The target is a DUF177 domain-containing protein from the Bacteroidota/Chlorobiota group.

Target sequence: MSSRKLPGITVWIAGMETGEREFDLHVESTEIPDLVAEYMSPIHVYGKVLKRGRKLHVTYTVSTIARLVCDRSVEEYDEQITVNTELNYVLDSDLFFQQKGLELDPDDVRGLRDDAQEIDITDDVRQDLVVALPMKRVAPQFRETELPREYTTPDSGSEIDERWASLQKIQLKK

Starting binder: NNYEFYARALELIGEFRPILPRNSDLRLLLRILERMYREGFSIDEIDERMERFKEEVIRHGRGAFYRFFQ

Co-folded model of the target and the binder:
Amino acid sequence: MSSRKLPGITVWIAGMETGEREFDLHVESTEIPDLVAEYMSPIHVYGKVLKRGRKLHVTYTVSTIARLVCDRSVEEYDEQITVNTELNYVLDSDLFFQQKGLELDPDDVRGLRDDAQEIDITDDVRQDLVVALPMKRVAPQFRETELPREYTTPDSGSEIDERWASLQKIQLKK
Amino acid sequence: NNYEFYARALELIGEFRPILPRNSDLRLLLRILERMYREGFSIDEIDERMERFKEEVIRHGRGAFYRFFQ
Repeated sequence: MSSRKLPGITVWIAGMETGEREFDLHVESTEIPDLVAEYMSPIHVYGKVLKRGRKLHVTYTVSTIARLVCDRSVEEYDEQITVNTELNYVLDSDLFFQQKGLELDPDDVRGLRDDAQEIDITDDVRQDLVVALPMKRVAPQFRETELPREYTTPDSGSEIDERWASLQKIQLKK
Repeated sequence: NNYEFYARALELIGEFRPILPRNSDLRLLLRILERMYREGFSIDEIDERMERFKEEVIRHGRGAFYRFFQ
């Protein structure tokens, strides 16, 4: 399987009626293309799909172990990584094709083909895991509280949300 | 080569975390970095653009995404 570039993490939705379905996935880190080397342990993705007509709301938790190098001691250590994510989809083939090739905000509603039998979350899980890694230059010298990050991250999201909403609206119409 | 890119991308995400408040902002940044890399930008070229983008984020918060990556 040396040419395995296929999505490694898919959520089965075939035959789903309005309602809820759980999924519980276990993948090897090598099954996720371009996953950073800190992740060599199995990856567990547990979540739910809530279907309401054509709309699908996916929530999941990614759990795995990252092997990190301590900034102070240069010793390797294992750290449990847990990321919770929500994704929004709509069964709408026109939207699906309009969105091909575009960089979508992760919070945008994403089109799926009307006949989709599964949802590919491989890139979302990979991105969750990359972003979740601590960095010596990002983290304060000894892991400051989240306040420094919230402090340095202006909550212009409401104001910027309006501009983002305009961009998201454009992406949705594509 | 991908290892070198992701080592650098992780550093960049860490540099932006104090000034971009949401994980979704950081995931959007990662998607943009990956696109630049796939389109053939070198790591040095990415670094140069990210220095300018950081200044935009400091001035405009997440609005920089609209202003800078058009």

All structures and binding outcomes here are computed predictions, and none has been measured experimentally.

## Variant 1

The binder mutations are p.Leu28Met and p.Arg49Lys. Leu28, in helix 2, rests on target Pro106, while Arg49, in helix 3, lies outside the interface. Predicted affinity rises relative to the starting design, and both mutations carry forward. The binder repositions, with Met28 spanning target Leu104, Asp105 and Pro106. Its longer, flexible side chain may suit this loop, though a contribution from Lys49 cannot be excluded.

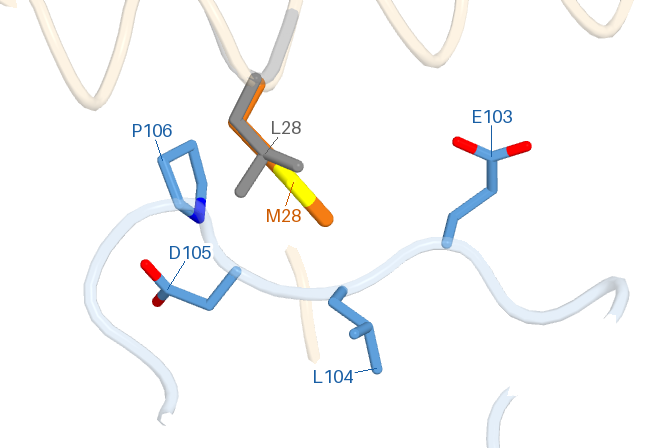
Binder p.Leu28Met near target Glu103 to Pro106, with the old side chain gray, the new one orange and target residues blue. Each close-up shows one of several predicted models, with close polar atoms joined by dashes; only those that persist from model to model count as bonds in the text.

## Variant 2

This variant pairs p.Leu10Trp with p.Ser24Arg. Binder Leu10, in helix 1, touches target Val130 and Leu133; Ser24, in helix 2, grazes target Pro106 and Asp107. The model suggests weaker binding than the running best, so neither is kept. Trp10 reaches along target Leu133 to Arg137, and Arg24 forms a salt bridge with target Asp107. Binder Arg27 leaves target Pro106, but the contacts do not clearly explain the decline.

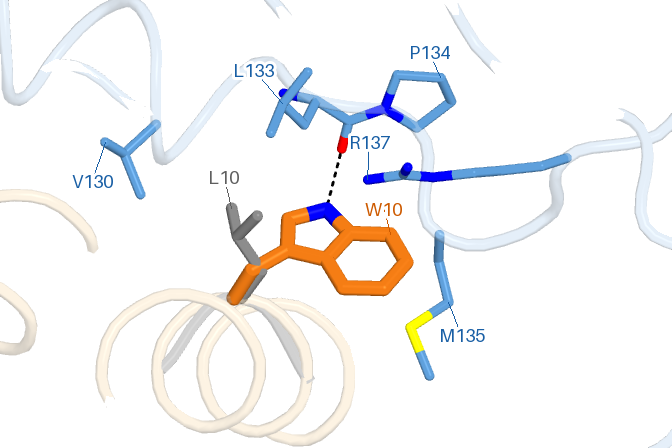
Binder p.Leu10Trp with target Val130, Leu133, Pro134, Met135 and Arg137.

## Variant 3

Here p.Leu10Trp comes with p.Ala9Val. Binder Leu10 sits against target Val130 and Leu133, and Ala9 has no lasting contact. The variant gains greatly in predicted affinity and becomes the running best. Trp10 covers target Val36, Leu133, Met135 and Arg137 and hydrogen-bonds to the Val130 backbone. An indole offers both a broad nonpolar face and a hydrogen-bond donor. Given variant 2, any benefit probably depends on the accompanying mutation and how the binder settles.

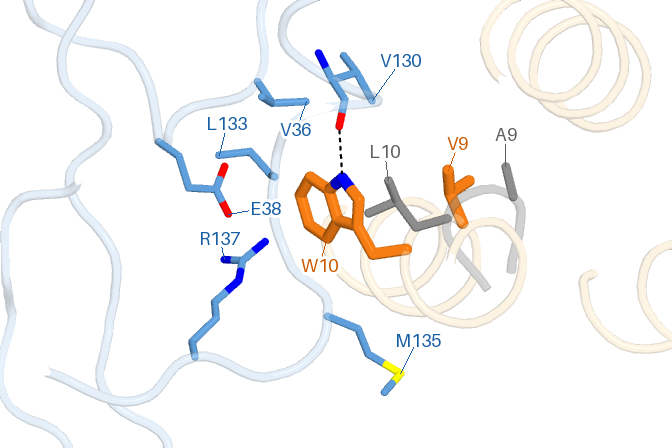
Binder p.Leu10Trp and p.Ala9Val near target Val36, Val130, Leu133, Met135 and Arg137.

## Variant 4

The mutations are p.Trp10Leu and p.Ser24Arg. Binder Trp10 holds the patch around target Leu133, and Ser24 touches target Pro106. Predicted binding weakens, and both are dropped. Leu10 reaches only target Val130 and Leu133, without the hydrogen bond, and binder Glu11 leaves target Met135. Arg24 again pairs with target Asp107, which apparently cannot offset the lost coverage.

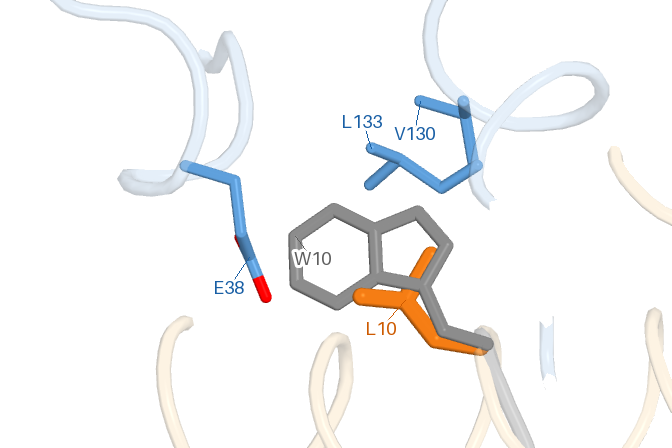
Binder p.Trp10Leu with target Glu38, Val130 and Leu133.

## Variant 5

This variant combines p.Tyr6His and p.Arg62Phe. Binder Tyr6 lies against target Val36 and Val130, and Arg62, in helix 4, forms a salt bridge with target Asp105. Predicted affinity is far worse, and the pair is discarded. The model cannot place the binder reliably. A smaller, more polar ring against the valines could be responsible, as could the lost charge.

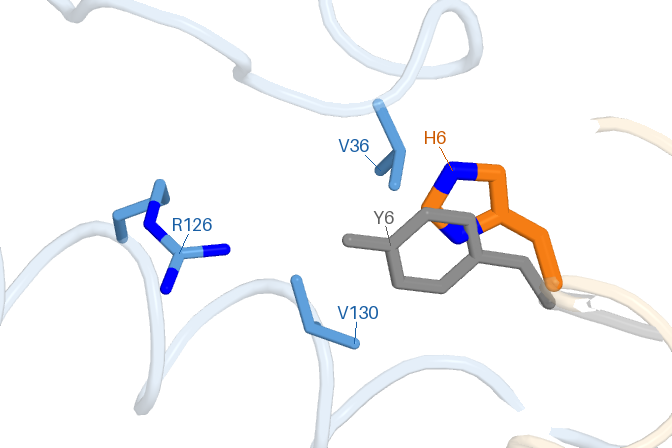
Binder p.Tyr6His, overlaid on the earlier pose, with target Val36, Arg126 and Val130.

## Variant 6

Here p.Ser24Arg comes with p.Phe41Tyr. Binder Ser24 touches target Pro106, while Phe41 sits in a loop outside the interface. Predicted affinity rises, and both join the running best. Arg24 now forms salt bridges with target Glu86 and Asp108 and hydrogen-bonds to the Glu86 backbone. Binder Arg31 gains hydrogen bonds to target Gln127 and the Glu103 backbone, and Tyr66 meets target Leu104. This placement may suit arginine better than the earlier pairing with Asp107, though Tyr41 could contribute indirectly.

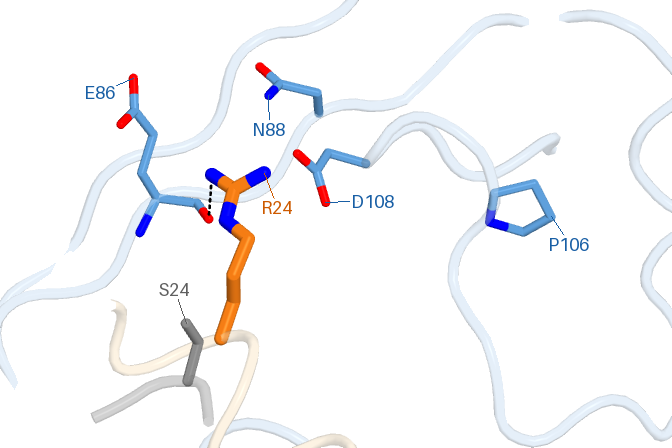
Binder p.Ser24Arg with target Glu86, Asn88, Pro106 and Asp108.

## Variant 7

The mutations are p.Arg35Ser and p.Ile58Leu. Binder Arg35 leans on target Glu103, and Ile58, in helix 3, makes no lasting contact. The variant seems, in the model, to bind about as strongly as the running best, which stands. Neither new residue engages the target, suggesting that the Arg35 contact is dispensable.

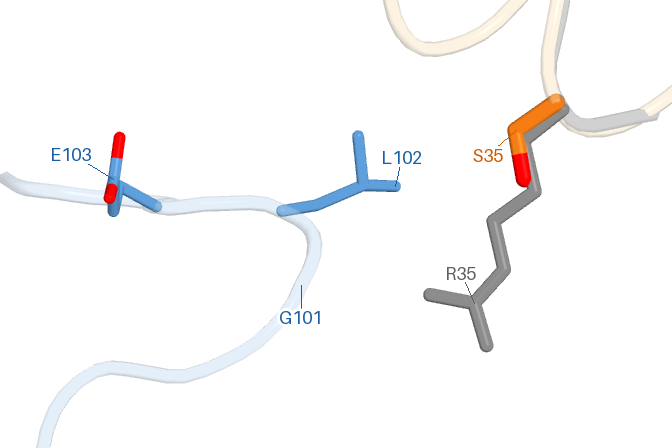
Binder p.Arg35Ser with target Gly101, Leu102 and Glu103.

## Variant 8

This variant pairs p.Pro21Arg with p.Asn23Ser. Binder Pro21 is a loop residue off the interface, and Asn23, at the start of helix 2, hydrogen-bonds to target Asp128. Much predicted affinity is lost, and neither is kept. Ser23 only brushes target Val83 and Asp128, and Arg21 finds no partner. Serine may be too short for the hydrogen bond, or removing proline may loosen the loop.

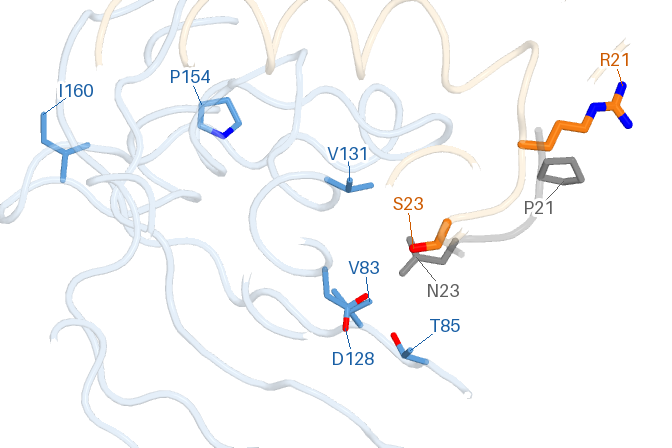
Binder p.Asn23Ser and p.Pro21Arg near target Val83, Thr85, Asp128 and Val131.

## Variant 9

Here p.Trp10Leu comes with p.Pro18Lys. Binder Trp10 contacts target Leu133, Met135, Arg137 and the Val130 backbone, while the loop residue Pro18 has no stable partner. Predicted binding weakens sharply, and both are dropped. Leu10 retains only target Leu133, Lys18 skims target Met135, and binder Arg24 loses its salt bridge to target Glu86. As in variant 4, leucine probably leaves too much uncovered, though losing proline may also matter.

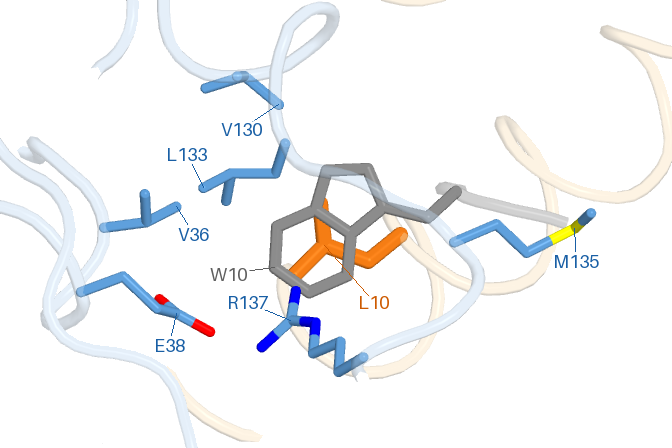
Binder p.Trp10Leu with target Val36, Glu38, Val130, Leu133, Met135 and Arg137.

## Variant 10

The mutations are p.Met28Val and p.Phe69Leu. Binder Met28 rests on target Leu104, which Phe69, near the C-terminus, just reaches. Predicted affinity is maintained, and the running best is unchanged. Val28 moves to target Pro106, Leu69 meets target Glu103, and binder Phe65 also picks up target Pro106. This target loop seems to accept several nonpolar arrangements.

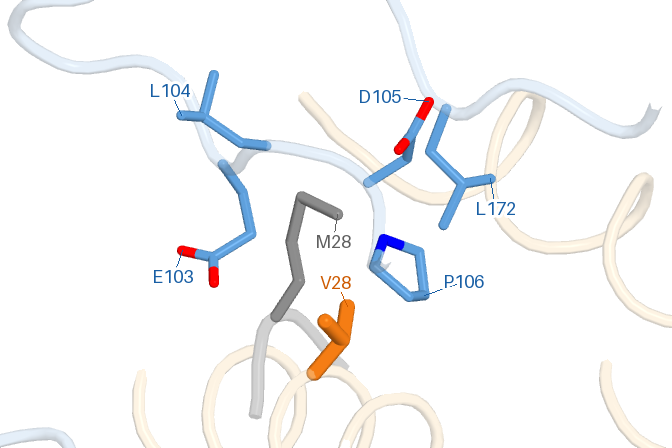
Binder p.Met28Val near target Glu103 to Pro106.

## Variant 11

This variant combines p.Arg62Lys and p.Phe65Ile in helix 4. Binder Arg62 has no lasting contact in the running best, and Phe65 touches target Leu104. Predicted affinity stays level, and neither is adopted. Lys62 grazes target Asp107, while Ile65 and binder Met28 lose target Leu104. A new salt bridge from binder Arg31 to target Glu103 may compensate.

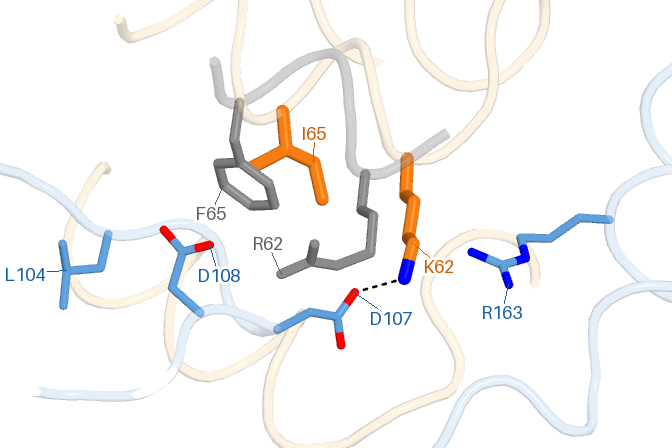
Binder p.Arg62Lys and p.Phe65Ile with target Leu104, Asp107, Asp108 and Arg163.

## Variant 12

The mutations are p.Arg27His and p.Arg62Asn. Binder Arg27 lies along target Gln127 and forms a salt bridge with Asp128, despite the like charge of nearby target Arg110. Binder Arg62 is unengaged. The model suggests far weaker binding, so both are dropped. His27 touches target Asp128 and Val131 without a salt bridge, and Asn62 contacts nothing steadily. Shorter and mostly neutral, histidine is probably a poor substitute beside the aspartate.

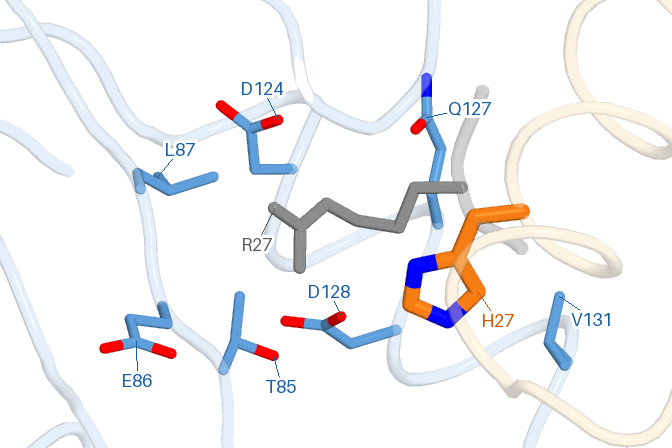
Binder p.Arg27His near target Asp124, Gln127, Asp128 and Val131.

## Variant 13

This variant pairs p.Arg22Lys with p.Leu30Ile. Binder Arg22, in a loop, forms a salt bridge with target Asp108, and Leu30 nestles against target Gln127, Val130 and Val131. The variant loses heavily in predicted affinity and is set aside. No dependable complex emerges. Isoleucine branches nearer the backbone and may fit poorly between the helices, or lysine may hold the aspartate less well.

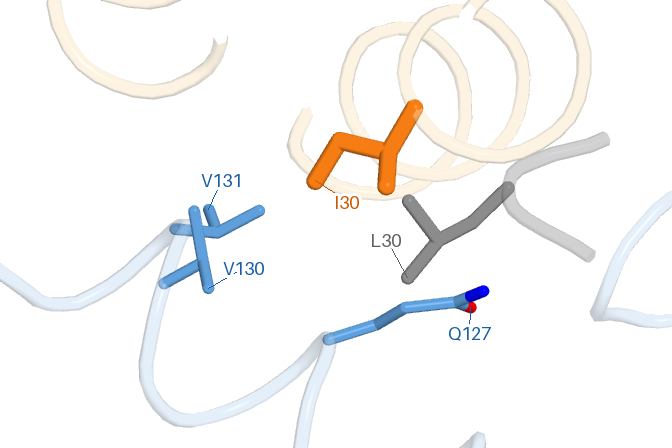
Binder p.Leu30Ile with target Gln127, Val130 and Val131.

## Variant 14

The mutations are p.Ile13Phe and p.Leu30Phe. Binder Ile13 touches target Val131, and Leu30 touches target Gln127, Val130 and Val131. Predicted binding weakens greatly, and neither is kept. Phe13 reaches both valines, but Phe30 loses Val131. Binder Tyr6 leaves target Val130, and Trp10 leaves target Met135 and Arg137. The added bulk plausibly pushes helix 1 out of position.

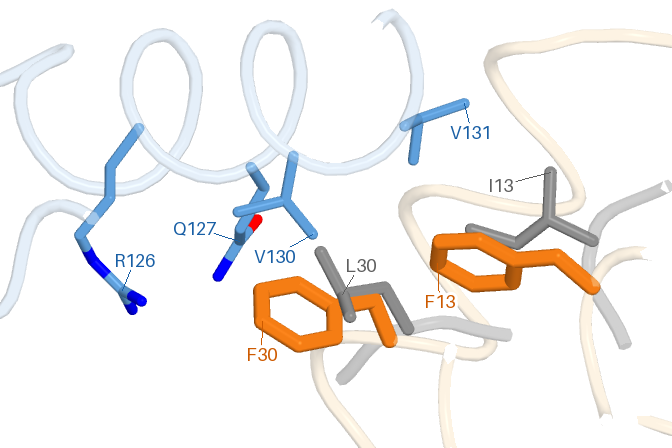
Binder p.Leu30Phe and p.Ile13Phe with target Arg126, Gln127, Val130 and Val131.

## Variant 15

This variant combines p.Arg24Tyr and p.Arg35Gln. Binder Arg24 bridges target Glu86 and Asp108, and Arg35 touches target Glu103. Predicted affinity is maintained, and the running best stands. Tyr24 lies against target Asp108, Gln35 keeps target Glu103, and binder Arg62 gains a hydrogen bond to the target's Pro106 backbone. The salt bridges at position 24 therefore appear replaceable.

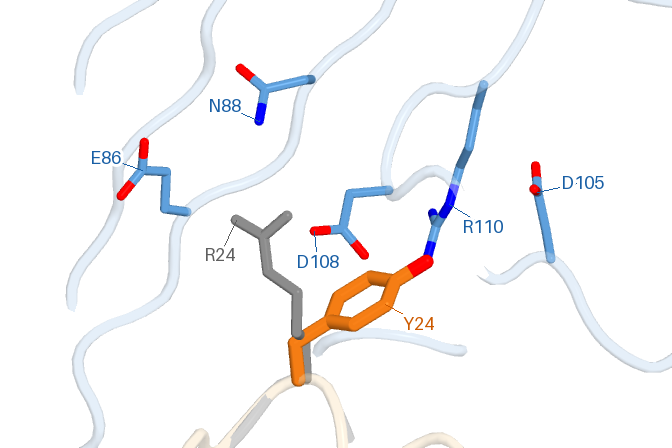
Binder p.Arg24Tyr with target Glu86, Asn88, Asp105, Asp108 and Arg110.

## Variant 16

Here p.Gly14Trp comes with p.Arg27His. Binder Gly14, in helix 1, makes no lasting contact, while Arg27 engages target Gln127 and Asp128. Predicted affinity falls steeply, and both are discarded. The binder's placement is too uncertain to read contacts. Losing arginine is a likely cause, as in variant 12, but tryptophan may also crowd a site that held only glycine.

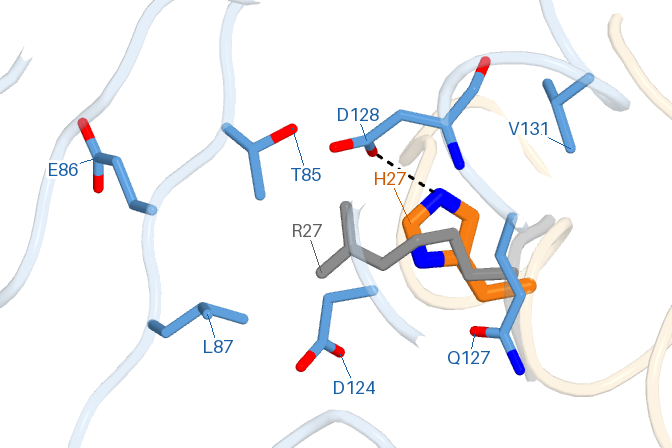
Binder p.Arg27His with target Thr85 to Leu87, Asp124, Gln127, Asp128 and Val131.

## Variant 17

The mutations are p.Arg27His and p.Leu30Ile. Binder Arg27 pairs with target Asp128, and Leu30 sits against target Gln127, Val130 and Val131. Modelled binding appears far weaker than for the running best, and neither is kept. No reliable binding arrangement is found. Both mutations alter the face that meets the target helix, and their effects cannot be separated.

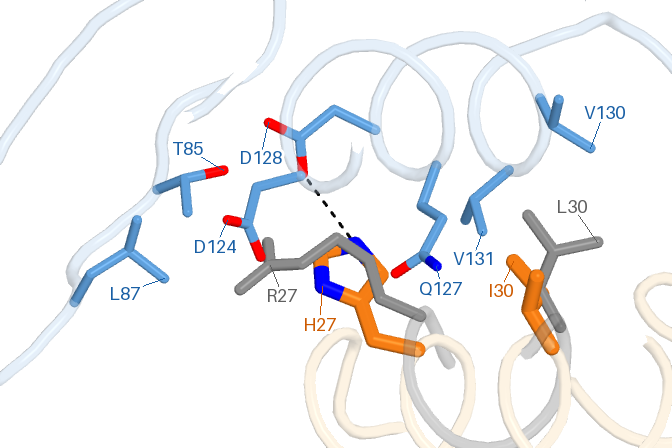
Binder p.Arg27His and p.Leu30Ile near target Gln127, Asp128, Val130 and Val131.

## The final design and its target

The overall best is variant 6, carrying p.Ala9Val, p.Leu10Trp, p.Ser24Arg, p.Leu28Met, p.Phe41Tyr and p.Arg49Lys. It is predicted to bind far better than the starting design, with a confidently modelled interface.

Final binder: NNYEFYARVWELIGEFRPILPRNRDLRMLLRILERMYREGYSIDEIDEKMERFKEEVIRHGRGAFYRFFQ

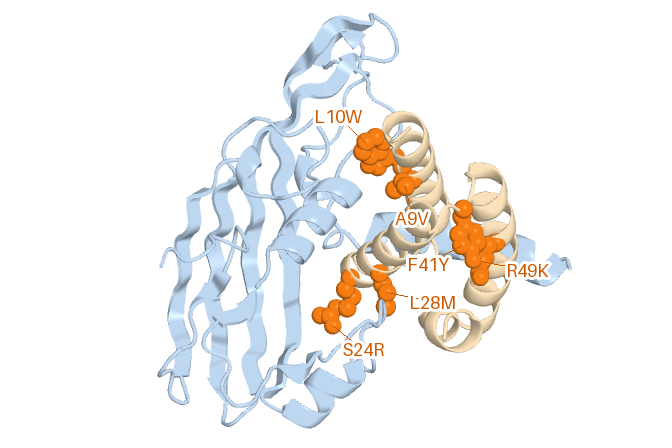
The final complex, with the target pale blue, the binder pale orange and side chains that differ from the start as orange spheres.

The predictions favor a close nonpolar fit around target Val130 and Val131, supplied by binder Tyr6, Ile13, Leu26 and Leu30, with Trp10 extending over target Leu133, Met135 and Arg137. Beside this they favor polar partners for the target's acids: binder Arg27 and Asn23 for Asp128, and Arg22 for Asp108. Binder Arg17, Arg31 and Glu34 also make polar contacts, but were never varied.

The edges look more forgiving. Binder position 24 accepts arginine or tyrosine, position 35 tolerates uncharged residues, and positions 28, 65 and 69 accept other nonpolar side chains.

Since mutations always came in pairs, individual assignments remain inferences. With that limit, the predictions favor keeping binder Pro18 and Pro21 and avoiding histidine at 6 or 27, a return to leucine at 10, serine at 23, large rings at 13 or 14, and isoleucine or phenylalanine at 30.